The target is a cupin domain-containing protein from Phenylobacterium.

Target sequence: MAHLAVKNVSTLNLASLAQELSGAWGRSVLGDVGGVKLKLFRTDGQGLDPEVHEDWAEALLMVEGDLTLVLDGEDVRLSAGDLQLIPAGCVHAIRPGAKAAFLLFDPEP

Starting minibinder sequence: DLLKEYALRILEEDLGGVPPEKAKIFVLLLRKARAKKRKKAKETGDEEGAIDAFIEAFIDAFFLMFPGNPEAGKRASKTVREDRPIVAAAFRQ

In silico complex, binder last:
């Protein structure tokens, strides 16, 4: 039987997808564009411990809610629609208490 | 480096040591905070205010790095504020 269904690239609604993720750092890898991974995350109060990546930058696009990102020790308040670049060598963390979802862009295999 | 030596002493005294990778990140945070506050002090001419701000940044970095031990954070806060002369020397180095 020849399957004649068109192979569709689904349009993704990030806020709707985020609602289906666990609030305990639920994670979904949505795609890869030229070596950059698109990763959707959700947190319902848990923070992220400080880390640093010497060899790559990241981008964080806020999808829903608010959170406080700490960049090299300085607080940056982010809300839905905000895009934050995190340069290589920048120590970054997320303070606990946020109910939020975001899309992370990074090349990490 | 006086800042690194002091930071490591605080980690040993208040936490009994920490994993090396966390110590490295903590020291890196403190060096970045010092550089930023020193730049601000040069721009404003207010070194004493910058040292006070650096003390608060040190304490904030400790709580950020080690949130699972709030009692250690309280001890470190008290010690760092009481050690202002030492911290000021580390800031100026």
């Amino acid at each position: 039987m020849a399957h004649l269904a068109v192979k569709n690239v689904s349009t993704l609604n990030l806020a709707s997808l985020a609602q289906e993720l666990s609030g305990a750092w639920g994670r979904s890898v949505l795609g890869d564009v030229g070596g950059v991974k698109l990763k959707l995350f959700r947190t319902d109060g848990q923070g992220l411990d400080p880390e640093v990546h010497e060899d790559w930058a990241e981008a964080l696009l806020m999808v829903e809610g608010d959170l406080t990102l700490v960049l090299d020790g300085e607080d940056v308040r982010l809300s839905a629609g905000d895009l934050q670049l995190i340069p290589a060598g920048c120590v970054h963390a997320i303070r606990p208490g946020a109910k939020a979802a975001f899309l992370l862009f990074d090349p990490e295999p | 480096d006086l800042l690194k030596e002091y930071a490591l002493r605080i980690l040993e005294e208040d936490l009994g040591g920490v994993p090396p990778e966390k110590a490295k990140i903590f020291v890196l945070l403190l060096r970045k905070a010092r550089a930023k506050k020193r730049k601000k002090a040069k721009e404003t001419g207010d070194e004493e205010g910058a040292i006070d701000a650096f003390i608060e940044a040190f304490i904030d970095a400790f709580f950020l790095m080690f949130p699972g031990n709030p009692e250690a954070g309280k001890r470190a806060s008290k010690t760092v504020r009481e050690d202002r002369p030492i911290v000021a020397a580390a800031f100026r180095q």

All structures here, and all effects on binding, come from computation rather than experiment.

## Step 1: L28K

The binder's L28, in helix 2, rests against the target's V91. L28K is predicted to leave binding about where it is, so the starting design remains the current lead. Lysine keeps V91, reaches the target's V52 and G89, and forms a salt bridge with its E54. Meanwhile the binder's L64 loses the target's A93, which may offset these gains.

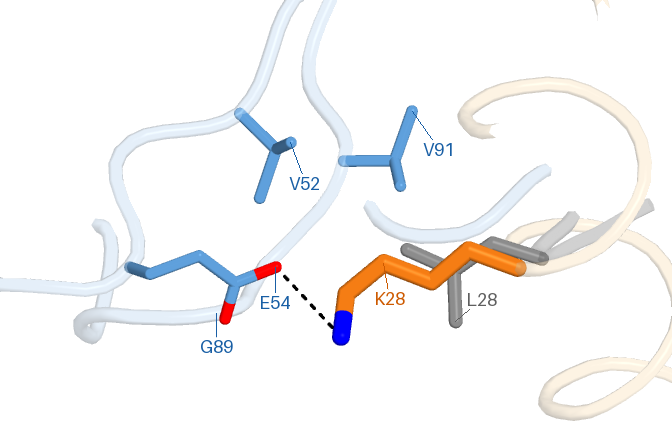
L28K beside target V52, E54, G89 and V91, with the old side chain gray, the new one orange and target residues blue. Dashes in these pictures mark polar contacts in a single prediction; the description keeps to bonds found in a majority of the models.

## Step 2: L64K

The binder's L64, in helix 3, sits against the target's P50, V70 and A93. With L64K, the binder is predicted to fall far short of the current lead. No reliable complex emerges, probably because this nonpolar patch cannot compensate a charged amine for the water it would shed.

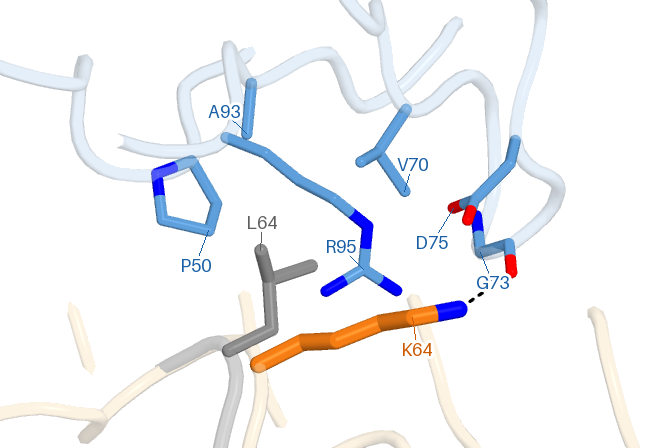
L64K with target P50, V70, A93 and R95.

## Step 3: K32R

In helix 2, the binder's K32 lies against the target's D72 and V91, forming a salt bridge with D72 and a hydrogen bond to the G89 backbone. Relative to the current lead, K32R makes the predicted interaction weaker. Arginine preserves the polar bonds but loses V91, suggesting that lysine's hydrocarbon stem matters alongside its charge.

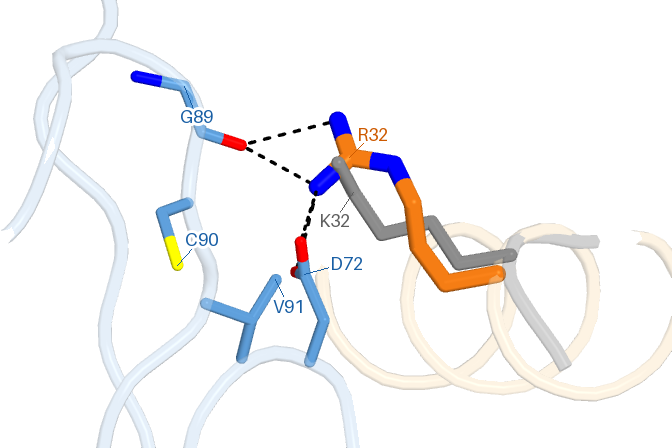
K32R with target D72, G89 and V91.

## Step 4: L28F+L64T+M65T

The binder's L28 touches the target's V91, L64 covers the nonpolar patch, and M65, in helix 3, meets P50. L28F+L64T+M65T severely impairs predicted binding. The model finds no convincing arrangement. Two short, polar threonines may leave P50 poorly covered, although no single mutation can be blamed.

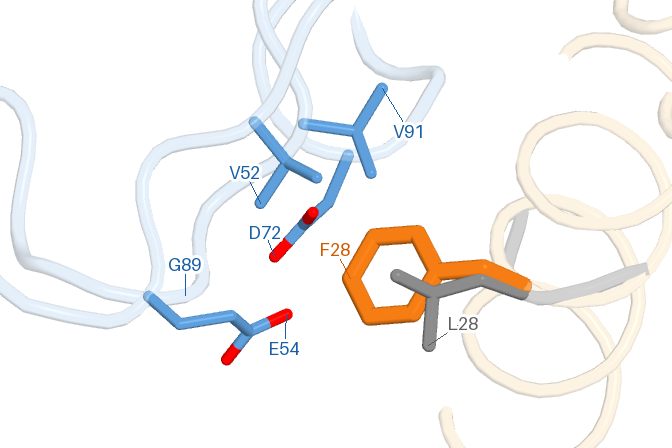
L28F, with the variant laid onto the earlier design's pose, near target V52, E54 and V91.

## Step 5: K32N+K36R+M65Y

The binder's K32 and K36, both in helix 2, pair with the target's D72 and E74 respectively, while M65 touches P50. The binder with K32N+K36R+M65Y is expected to underperform the current lead.

N32 hydrogen-bonds to D72 and the G89 backbone but gives up the salt bridge and V91. R36 bridges to both acids, and Y65 stays on P50. Elsewhere, the binder's K22 loses its salt bridge with the target's D49, and its L29 leaves D72. These losses may outweigh the added charge pair.

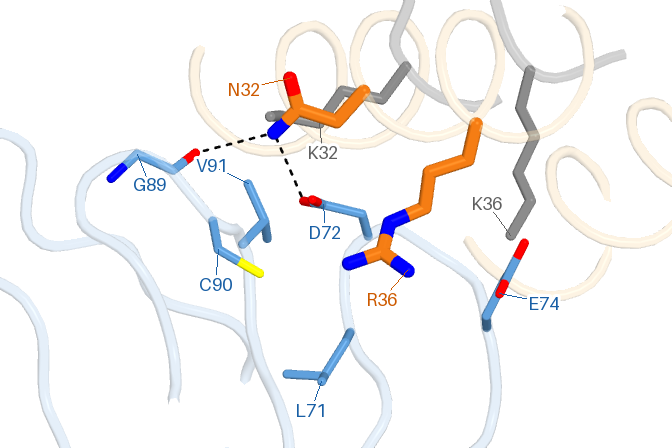
K32N and K36R with target D72, E74, G89 and V91.

## Step 6: L64W

L64W places the largest aromatic side chain where the binder's leucine meets the target's P50, V70 and A93. The modelled interaction becomes much weaker. Tryptophan touches the same residues, so the contacts alone do not explain the drop; its bulk may fit the patch poorly.

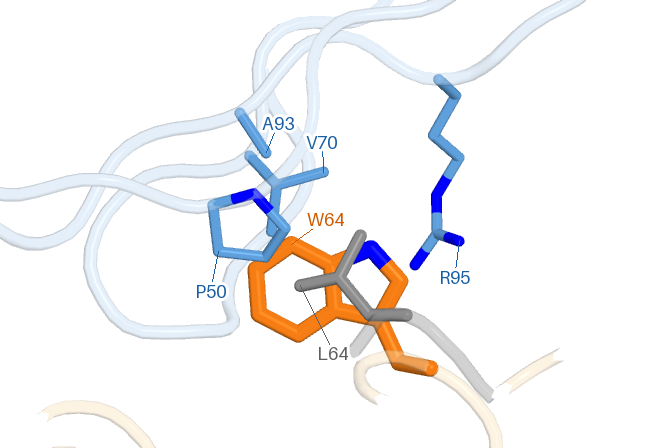
L64W with target P50, V70, A93 and R95.

## Step 7: L29F+K37R+L64Q

In helix 2, the binder's L29 lies against the target's D72 and V91, and K37 pairs with E74; L64 occupies the nonpolar patch. L29F+K37R+L64Q sharply reduces predicted binding. No dependable complex forms. A polar glutamine at 64 is a plausible cause, given the result with lysine, but its effect is not isolated.

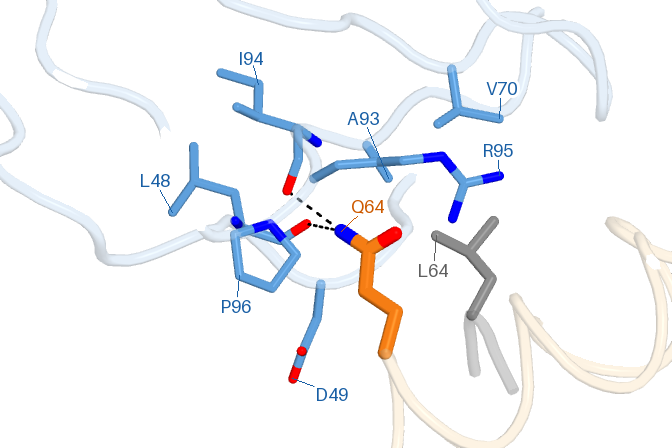
L64Q with target V70, A93 and R95.

## Step 8: I25S

The binder's I25, in helix 2, leans on the ring of the target's P50. With I25S, the binder is predicted to lag far behind the current lead. Its placement becomes uncertain, which suggests that a small, polar serine cannot supply the hydrophobic surface needed here.

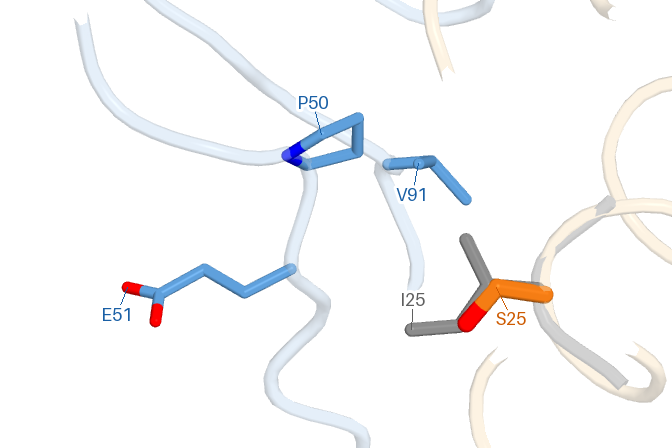
I25S with target P50, E51 and V91.

## Step 9: D14Y

The binder's D14, in helix 1, makes no persistent contact with the target. D14Y makes the computed interaction neither appreciably stronger nor weaker, and is not retained. Tyrosine also fails to engage the target, which likely explains why so different a side chain matters so little.

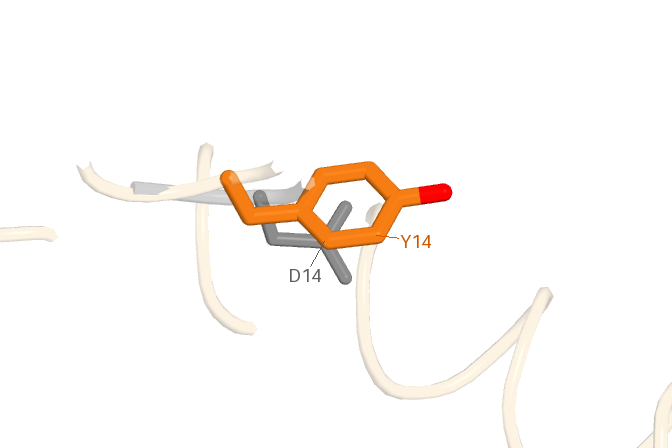
D14Y, with no target residue close enough to be drawn.

## Step 10: L28D

L28D puts a carboxylate where the binder's leucine touches the target's V91. It greatly impairs predicted binding. Aspartate still meets V91 but lies near the target's negatively charged E54. Since lysine pairs with E54 and is tolerated, charge repulsion is the likely reason.

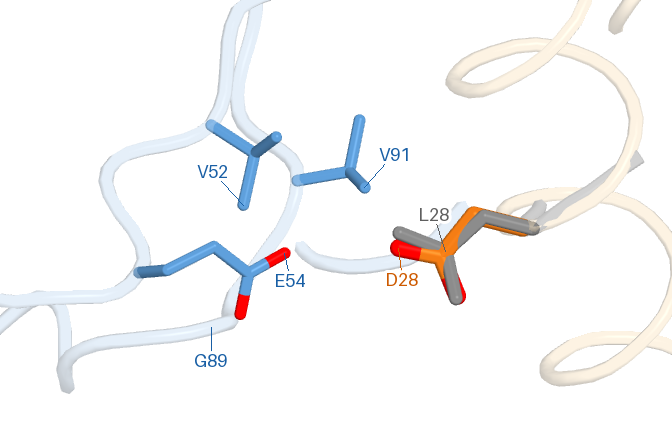
L28D with target V52, E54, G89 and V91.

## Step 11: L28Y+L29F+L64F

The binder's L28 and L29 share the target's V91, L29 also touches D72, and L64 covers the nonpolar patch. The binder with L28Y+L29F+L64F is predicted to underperform the current lead by a wide margin.

The rings keep the old contacts. Y28 adds the target's V52 and E54 and a hydrogen bond to the G89 backbone, while F29 adds G73. However, the binder's K32 no longer nestles against D72, and K36 loses E74 entirely. The added bulk may shift helix 2 relative to these acids.

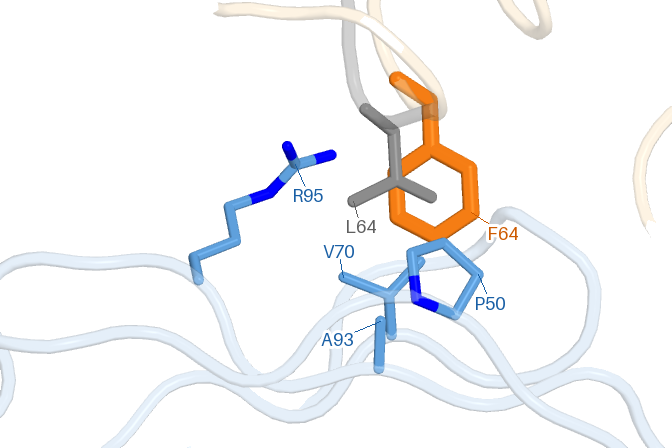
L64F with target P50, V70, A93 and R95.

## Step 12: L64F

L64F alone changes the binder's leucine facing the target's P50, V70 and A93. Relative to the current lead, it weakens the predicted interaction. Phenylalanine keeps these partners, and the binder's I25 even gains the target's V91, so no lost contact accounts for the result. Together with the larger penalty for tryptophan, this suggests a site sensitive to size and shape. The milder loss than in step 11 also implicates the helix 2 mutations made there.

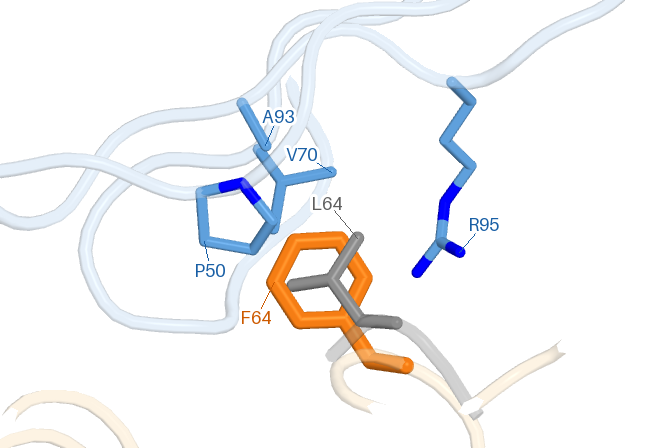
L64F beside target P50, V70, A93 and R95.

## Step 13: L29S

The binder's L29 spans the target's D72 and V91. L29S lowers predicted binding. Serine loses D72 and only grazes V91, so it is probably too short to fill the space that leucine occupies.

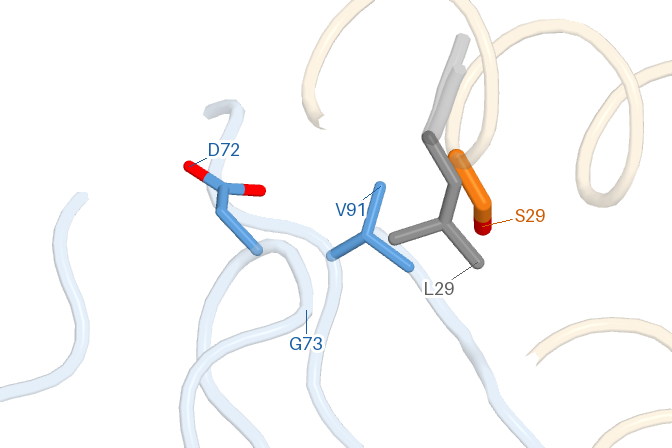
L29S with target D72, G73 and V91.

## Step 14: I25H

I25H substitutes an imidazole for the binder's isoleucine against the target's P50. The variant is expected to bind far less well than the current lead. As with serine, no trustworthy complex is obtained. Both a small and a larger polar residue fare badly, pointing to a need for nonpolar character rather than mere volume.

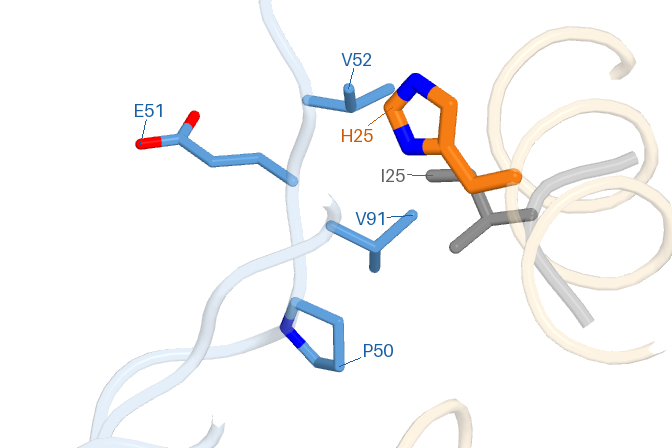
I25H with target P50, E51, V52 and V91.

## Step 15: E12S+K74E+A89K

The binder's E12, in helix 1, and its K74 and A89, in helix 4, have no lasting contact with the target. E12S+K74E+A89K makes the predicted interaction stronger, and this variant becomes the current lead.

None of the new side chains engages the target either. The binder's I25 gains the target's V91, but that also happens in step 12 without a net benefit. The contacts therefore leave the gain unexplained, and it belongs to the three mutations jointly.

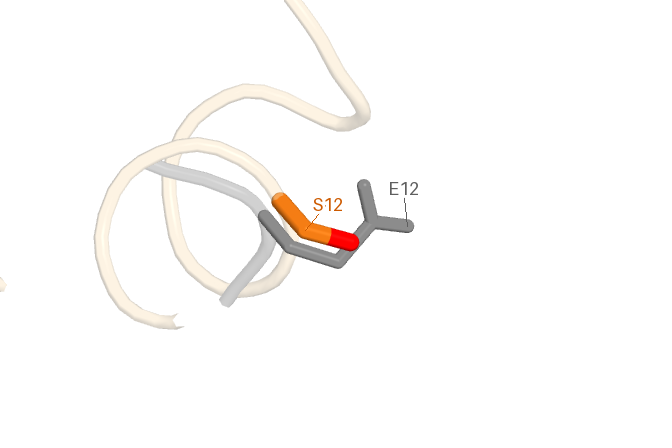
E12S, with no target residue near enough to be drawn.

## Step 16: M65F

In the current lead, which carries E12S+K74E+A89K, the binder's M65 touches the target's P50. M65F improves predicted binding and is carried forward.

Phenylalanine stays on P50, and aromatic rings often stack well against proline. Around it, the binder's I25 moves from P50 to the target's V52, L64 reaches the target's R95, and D60, in helix 3, forms a salt bridge with R95. The benefit may come from both the ring and this resettling. Tyrosine at 65 is part of a weaker variant in step 5, but the accompanying mutations prevent a direct comparison.

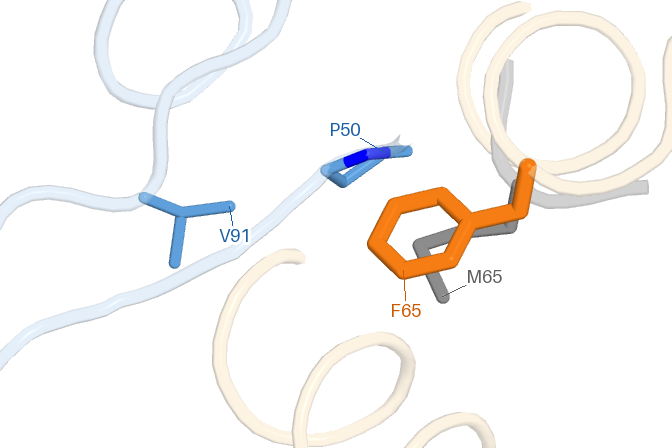
M65F with target P50 and V91.

## Step 17: L29E+K32L+D60W

The binder's L29 and K32 both meet the target's D72 and V91, with K32 also bonding to the G89 backbone, while D60 pairs with R95. The binder with L29E+K32L+D60W is predicted to fall far below the current lead. No credible complex results. The mutations remove the charges that pair with D72 and R95 and introduce an acid near D72; any of these could contribute.

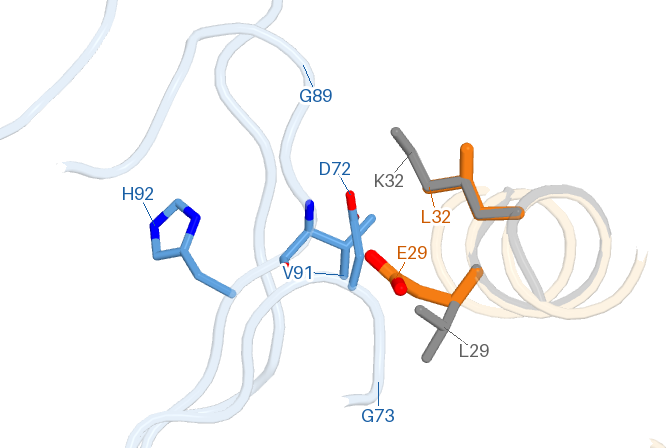
K32L and L29E, with the variant laid onto the earlier design's pose, near target D72, G89 and V91.

## The resulting design and its interface

The best design overall is that of step 16, carrying E12S+M65F+K74E+A89K. Its interface is modelled with confidence, and its predicted binding is far better than that of the starting design.

Final sequence: DLLKEYALRILSEDLGGVPPEKAKIFVLLLRKARAKKRKKAKETGDEEGAIDAFIEAFIDAFFLFFPGNPEAGERASKTVREDRPIVAKAFRQ

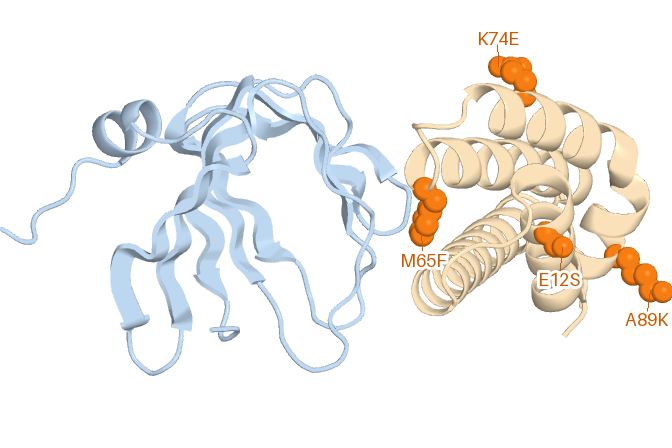
The whole final complex, with the target pale blue, the binder pale orange and the side chains that differ from the start as orange spheres.

The predictions favor a closely fitted hydrophobic center on binder helices 2 and 3. Leucine is the best residue tried at 64, against the target's P50, V70 and A93, while phenylalanine at 65 suits P50. Isoleucine at 25 and leucine at 28 cover the target's V52 and V91, and leucine at 29 spans D72 and V91. Position 28 also accepts lysine, without a net gain.

Around this center, the favored design has complementary charges. Lysine at 32 is preferred to arginine, apparently because it combines the bonds to the target's D72 and G89 with contact on V91. The binder's K22, K36 and D60 pair with the target's D49, E74 and R95, although none is tested alone.

The predictions disfavor polar residues at 25, an acid at 28, a short serine at 29, and lysine or aromatic bulk at 64. Additional contacts do not by themselves improve a design, and positions away from the interface can matter for reasons the contacts do not reveal.